# Fitting a nanobody to the strands and loops of an NPCBM/NEW2 domain

A protein surface made of strands and loops poses a double chemical problem. Its hydrophobic side chains need a cover of matching shape, while its exposed backbone needs hydrogen-bond partners at the proper distance and angle. Here that surface belonged to an NPCBM/NEW2 domain-containing protein from an unclassified Paenibacillus, and the binder was a 122-residue nanobody. All structures and binding outcomes were computed, and none was checked by experiment.

Target sequence: MENGIKVVLPLFNTEQRTAIKSGSIEYNLEGKYTKLTGSVGIDDKTKNSNALGTLKIIGDGKELTVLGNLKGGDLPKNIDIDITNISKLQISFTRDDNGELIIDLVDAKLY

Starting nanobody: DVQLVESGGGSVQAGGSLRLSCAASGRIDSDTWFAWFRQAPGKEREFVVAIHRSSGLISYADSVKGRFTISVDNAKDTVYLQMNSLKPEDTAVYYCAAIVLRSSGRGYKYYWGLGTQVTVSS

Predicted structure:
Amino acid sequence: MENGIKVVLPLFNTEQRTAIKSGSIEYNLEGKYTKLTGSVGIDDKTKNSNALGTLKIIGDGKELTVLGNLKGGDLPKNIDIDITNISKLQISFTRDDNGELIIDLVDAKLY
Amino acid sequence: DVQLVESGGGSVQAGGSLRLSCAASGRIDSDTWFAWFRQAPGKEREFVVAIHRSSGLISYADSVKGRFTISVDNAKDTVYLQMNSLKPEDTAVYYCAAIVLRSSGRGYKYYWGLGTQVTVSS
């Protein structure tokens, strides 16, 4: 039997992501969770942007997932990441200099 | 529909401490996050710290880790921010927020307090 959803996880620095090349948020998981799920995409506000983005999921300093070359018009990409024993989770996003690009992680959940 | 009232702001010297409170009322479910944000003059509002109401999961901005502690009294729906080792760059209006998953299941609604001023002098 799969563990149920324990926490729905917002990205708190959304406004900082809209105008800047990079940002990140850190969560103290304390090893209490086993899975992170969600859907990664480009916000409709910047769907016509020429910029390319990268979203990284980092656990205890180690890159667990890297989604590169994110661009407007892409279909959303689902993530399902094993975070067992991870104490600190970092969600990092960057973009290049070719315009605004808003990278969304929607329906993020910890199990 | 959440109402938030902050208190506890004031002036302190660098190295000092302050404790902020935020009384929350209205419809507050177990999946709500309580957070503190701050805004210094001429800057964008920035995230400081958040706590998930039911699980106690905490997120901190790097600039305040080890110095600030968030907690919640669920019986009173009151959120606290203990600020230690204060620096002049912590000077800002501090806003309490409640962050609630929209009924559609997609996206979040932010409810904001009016803010409380914190001033840290050298």

Numbering runs sequentially along each chain, with no antibody scheme. Each variant was made by swapping residues in the template, meaning the best nanobody so far.

## The strand contacts and the CDR3 flank

Ser59Lys replaced a CDR2 serine that hydrogen-bonded to the backbone of target Glu26 and lay against target Tyr27. The predicted effect was much weaker binding. No reliable pose emerged, but lysine was plausibly too long to fit where serine had reached the backbone.

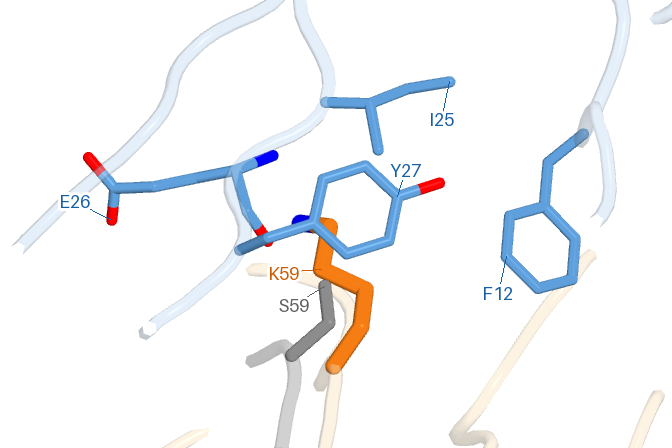
Ser59Lys, with the old side chain in gray, the new one in orange, and target Phe12, Ile25, Glu26 and Tyr27 in blue. Throughout, dashed lines are the polar contacts of just the one model drawn; the text goes by what most predictions agree on, which may be fewer bonds.

Asp31Ile + His52Asp + Leu57Phe changed a CDR1 residue with no lasting contact, a histidine touching target Val7, and a leucine touching target Val7 and Leu29. Together, the swaps lowered the predicted affinity. The pose shifted, with Asp52 bonding to the backbone of target Val8 and Phe57 meeting target Val7 and Leu9. Binder Ile58 lost its backbone bond to target Asn28, and binder Trp33 left target Val7 and Phe12. Those losses may have outweighed the gains, though no single swap could be blamed.

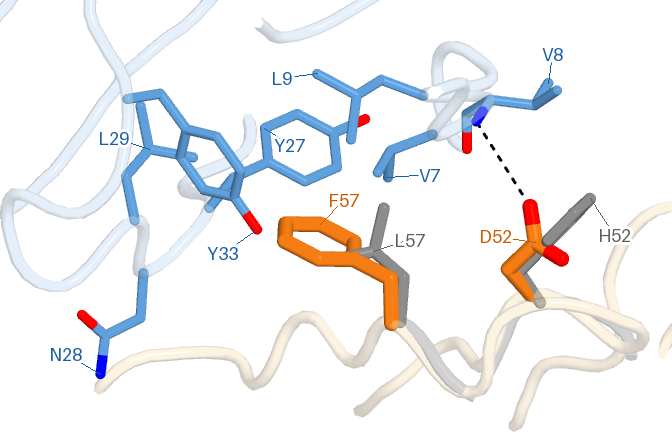
Leu57Phe and His52Asp near target Val7, Val8, Leu9 and Leu29, with the old binder laid onto the new pose.

His52Gln + Tyr108Leu + Tyr110Phe altered the same histidine and two CDR3 tyrosines. Tyr108 rested on target Val8 and Pro10, while Tyr110 grazed target Phe12. Under these swaps, modelled binding was far worse. Without a dependable pose, the cause remained open.

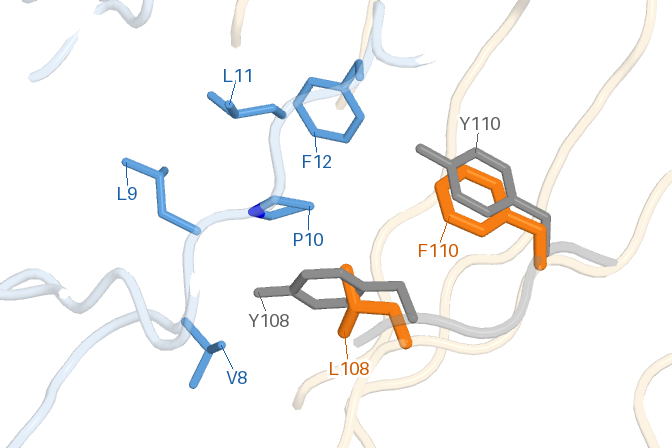
Tyr108Leu and Tyr110Phe beside target Val8 through Phe12, with the variant laid onto the template's pose.

Leu101Trp + Arg106Lys + Tyr110Asn lay within CDR3, where Leu101 contacted target Val8, and Arg106 and Tyr110 brushed target Asp107 and Phe12, respectively. Carrying them, the nanobody was predicted to bind much more weakly than the template. It could not be placed with confidence, so crowding by the bulky tryptophan was only one possibility.

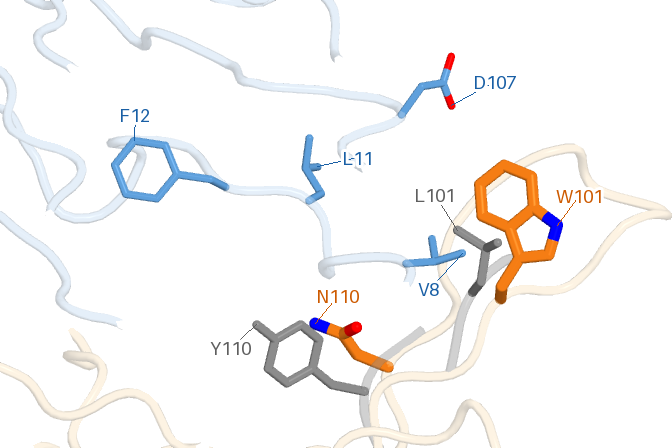
Leu101Trp and Tyr110Asn with target Val8, Leu11, Phe12 and Asp107.

His52Trp enlarged the ring beside target Val7. Computed binding deteriorated. Tryptophan kept that contact, binder Phe47 reached target Asn13, and binder Ser55 gained a hydrogen bond to target Tyr33, so the contacts did not explain the decline.

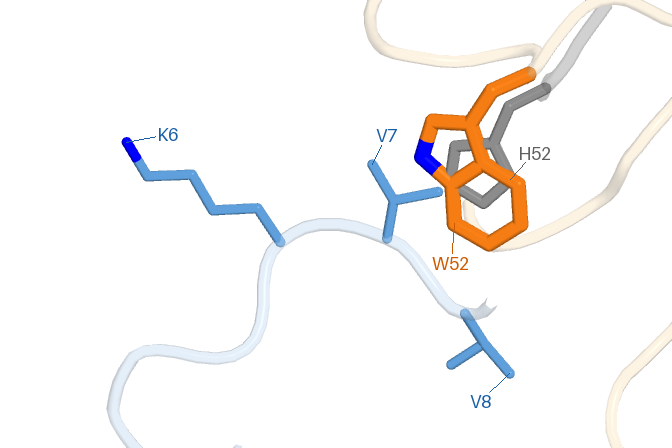
His52Trp beside target Lys6, Val7 and Val8.

## Around the target's Pro10 and Phe12

Tyr108Ile put a branched aliphatic side chain in place of the ring covering target Val8 and Pro10. Modelling suggested that the nanobody lost affinity. Ile108 touched target Pro10 and Leu11 but no longer Val8, and binder Leu57 parted from target Val7. A flat ring probably spanned this stretch better.

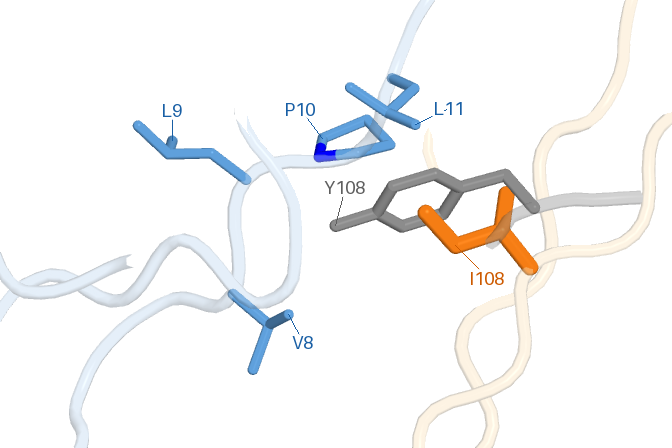
Tyr108Ile with target Val8, Leu9, Pro10 and Leu11.

Ala50Val added bulk to a CDR2 residue whose methyl group met target Phe12. The expected effect was far weaker binding, and no trustworthy pose was found. Binder Trp33, Phe37, Phe47 and Ile99 also surrounded that target ring, suggesting a pocket with little room to spare.

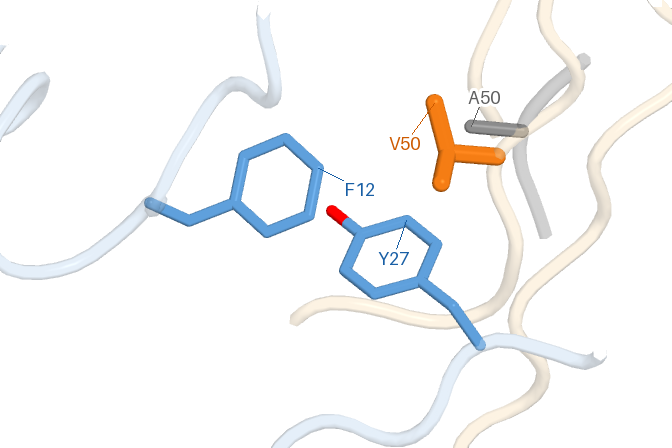
Ala50Val beside target Phe12 and Tyr27.

Ala50Leu placed a longer side chain at the same contact with target Phe12. It left the predicted affinity severely compromised. Leu50 only skimmed target Pro10 and Tyr27, while binder Trp33 and Phe47 both lost target Phe12. Alanine apparently left space for the ring that neither larger residue could offer.

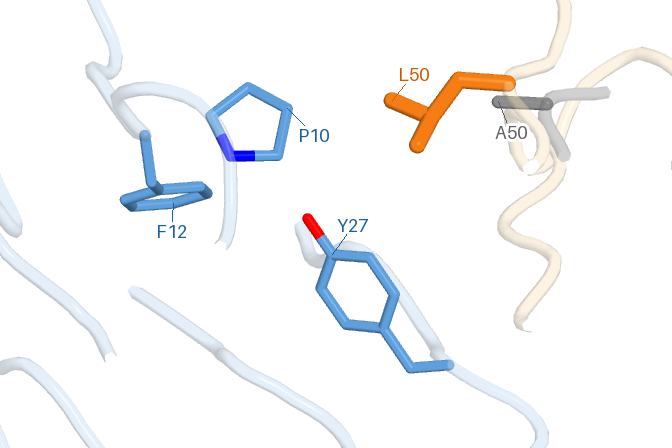
Ala50Leu with target Pro10, Phe12 and Tyr27.

Tyr108Phe removed just the hydroxyl from the ring over target Val8 and Pro10. Under this swap, modelled binding was better, and the variant became the template. Phe108 kept both contacts and added target Leu9, while binder Leu57 gained target Tyr27 and Tyr33. Without a polar group to accommodate, the ring may have settled more closely onto this hydrophobic stretch.

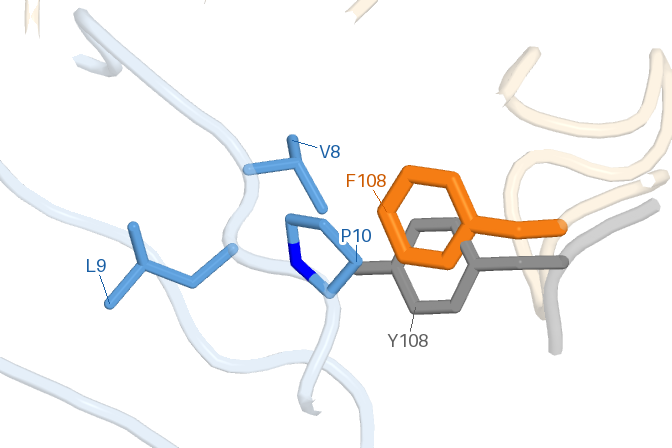
Tyr108Phe against target Val8, Leu9 and Pro10.

Phe108Leu exchanged that ring, now spanning target Val8, Leu9 and Pro10, for a smaller hydrophobic group. Relative to the new template, predicted binding was greatly impaired. Leu108 retained only target Pro10, and losses elsewhere included the contact between binder Leu57 and target Tyr33. As with isoleucine, hydrophobicity seemed insufficient without a ring's breadth.

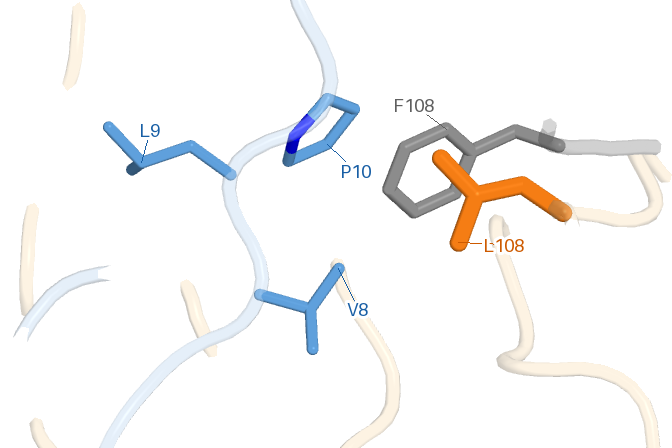
Phe108Leu against target Val8, Leu9 and Pro10.

## The charged contact at target Asp107

Arg106Lys replaced an arginine that, in this template, leaned on target Asp107 and formed a salt bridge with it. Computed binding remained comparable, and the template kept arginine. Lysine preserved the contact without the bridge, suggesting that the bridge contributed little.

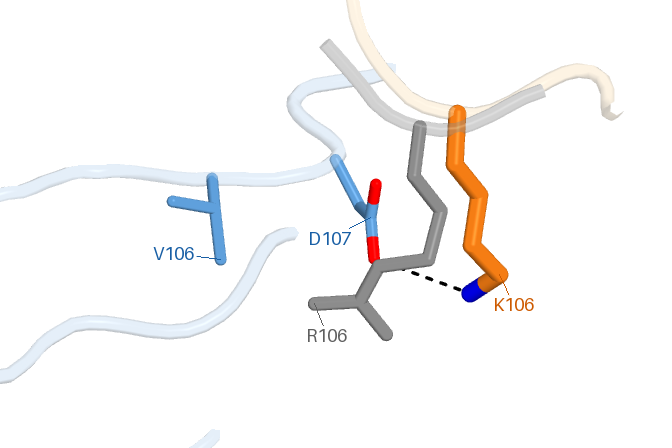
Arg106Lys near target Val106 and Asp107.

## CDR2 along the target strand, and neighbors in CDR3

Leu57Ser put a small polar residue where leucine touched target Val7, Tyr27 and Tyr33. Modelling suggested a large loss of affinity and gave no convincing pose. Serine probably could not cover this hydrophobic cluster.

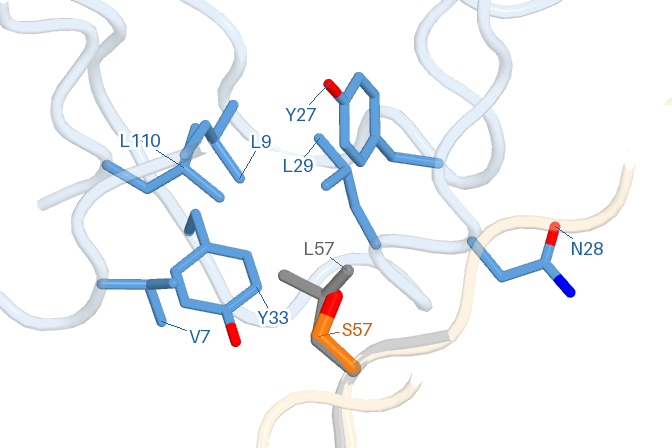
Leu57Ser near target Val7, Tyr27, Leu29 and Tyr33, with the variant laid onto the template's pose.

Ile58Pro changed a residue whose backbone hydrogen-bonded to that of target Asn28. The predicted effect was much weaker binding, with no reliable pose. Proline lacks an amide hydrogen and restricts backbone geometry, either of which could have disrupted the pairing.

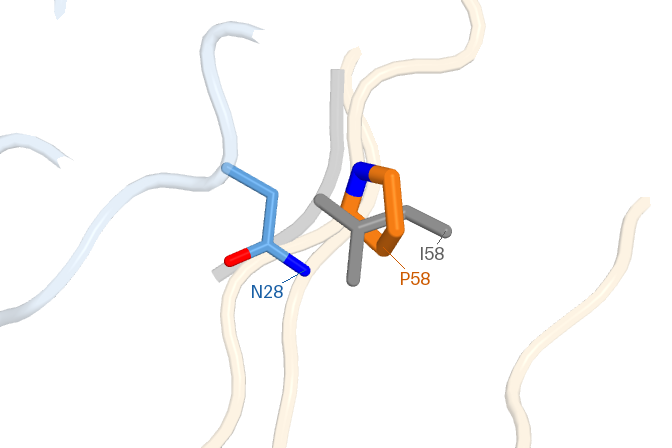
Ile58Pro beside target Asn28, with the variant laid onto the template's pose.

Ile58Lys + Leu101Arg + Lys109Glu changed that same partner of target Asn28, the leucine on target Val8, and a CDR3 lysine with no persistent contact. Together they improved the predicted affinity, and all three entered the template. Lys58 kept the backbone bond, Arg101 still touched target Val8, and Glu109 found no steady partner. The altered charge distribution may have helped, but the contacts neither explained the gain nor singled out a swap.

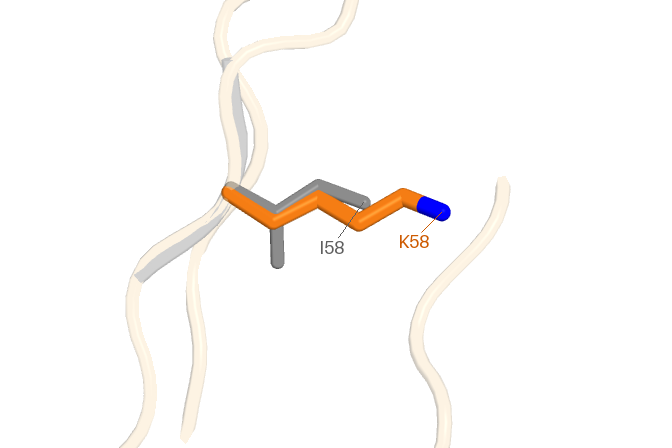
Ile58Lys, with no target residue close enough to be drawn.

His52Gln + Lys58Ile + Glu109Lys replaced the histidine on target Val7 and restored the earlier residues at the backbone contact and the noncontacting CDR3 position. Under this combination, modelled binding was far worse. Ile58 held the backbone bond, but Gln52 scarcely reached target Val7, which binder Trp33 also lost. Binder Leu57 traded target Tyr33 for Leu29. Looser packing around the valine was a plausible cause, although the reversions could also have mattered.

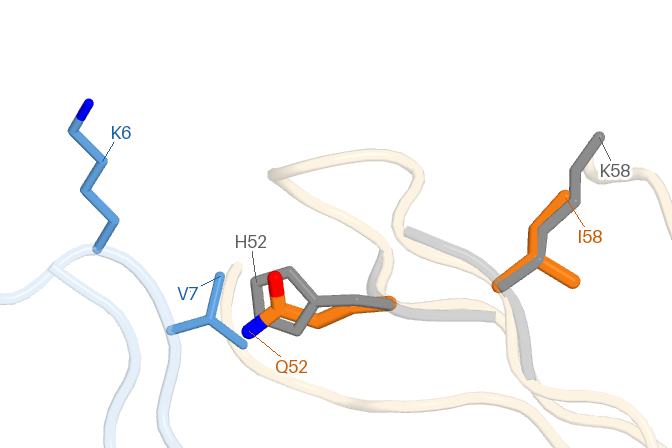
Lys58Ile and His52Gln, with target Lys6 and Val7.

Leu57Ile + Arg101Leu + Ser104Asp altered the leucine against target Val7, Tyr27 and Tyr33, the arginine on target Val8, and a serine without a stable contact. Predicted binding deteriorated. Ile57 kept its neighbors and added target Leu29, Leu101 still met target Val8, and Asp104 remained unengaged. Elsewhere, binder Arg106 lost its bridge to target Asp107, and binder Tyr110 lost a hydrogen bond to the backbone of target Phe12. CDR3 may have sat less well, but no swap was isolated.

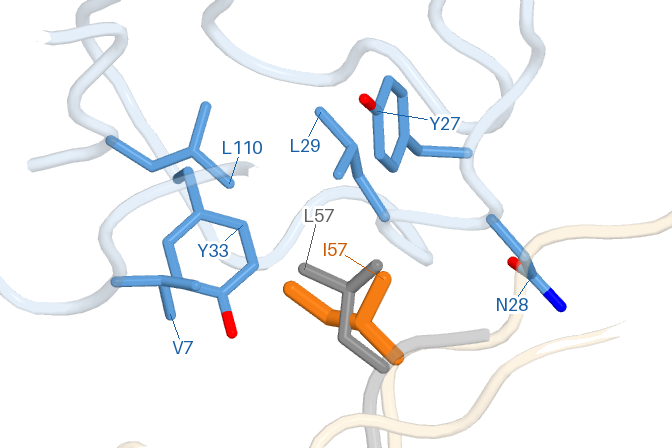
Leu57Ile among target Val7, Tyr27, Leu29 and Tyr33.

## The whole interface

The best design carried Ile58Lys + Leu101Arg + Tyr108Phe + Lys109Glu and was predicted to bind far better than the starting nanobody, with a confidently modelled interface.

Final nanobody: DVQLVESGGGSVQAGGSLRLSCAASGRIDSDTWFAWFRQAPGKEREFVVAIHRSSGLKSYADSVKGRFTISVDNAKDTVYLQMNSLKPEDTAVYYCAAIVRRSSGRGFEYYWGLGTQVTVSS

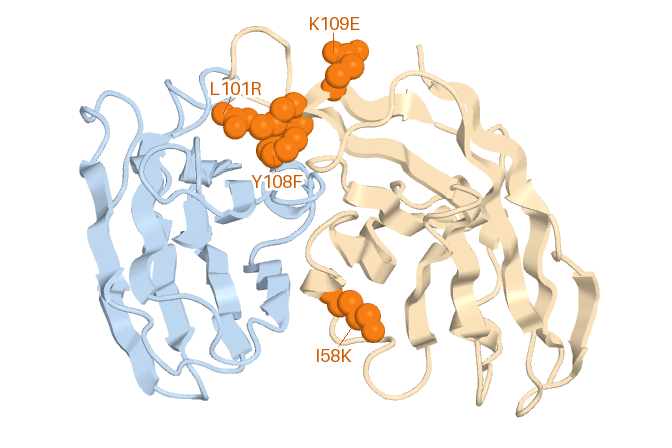
The final complex, with the target in pale blue, the binder in pale orange, and side chains that differ from the start as orange spheres.

The predictions favored a closely fitted hydrophobic center. Binder Trp33, Phe37, Phe47 and Ile99 surrounded target Phe12, with a small alanine at position 50. Along target Val7 to Pro10, the preferred binder residues were histidine at 52 and phenylalanine at 108, while leucine at 57 covered target Val7, Tyr27 and Tyr33.

Beside that center, binder residues 58 to 60 hydrogen-bonded to the backbone of target Glu26 and Asn28, an arrangement that favored serine at 59 and accepted isoleucine or lysine at 58. Salt bridges, never tested directly, joined binder Glu44 and Glu46 to target Arg17, and binder Lys65 to target Glu26. Binder position 106 accepted arginine or lysine, while Lys58, Arg101 and Glu109 were supported only as a set.

The predictions argued against extra bulk at binder position 50, tryptophan at 52, serine at 57, proline at 58, lysine at 59, and aliphatic replacements for the ring at 108.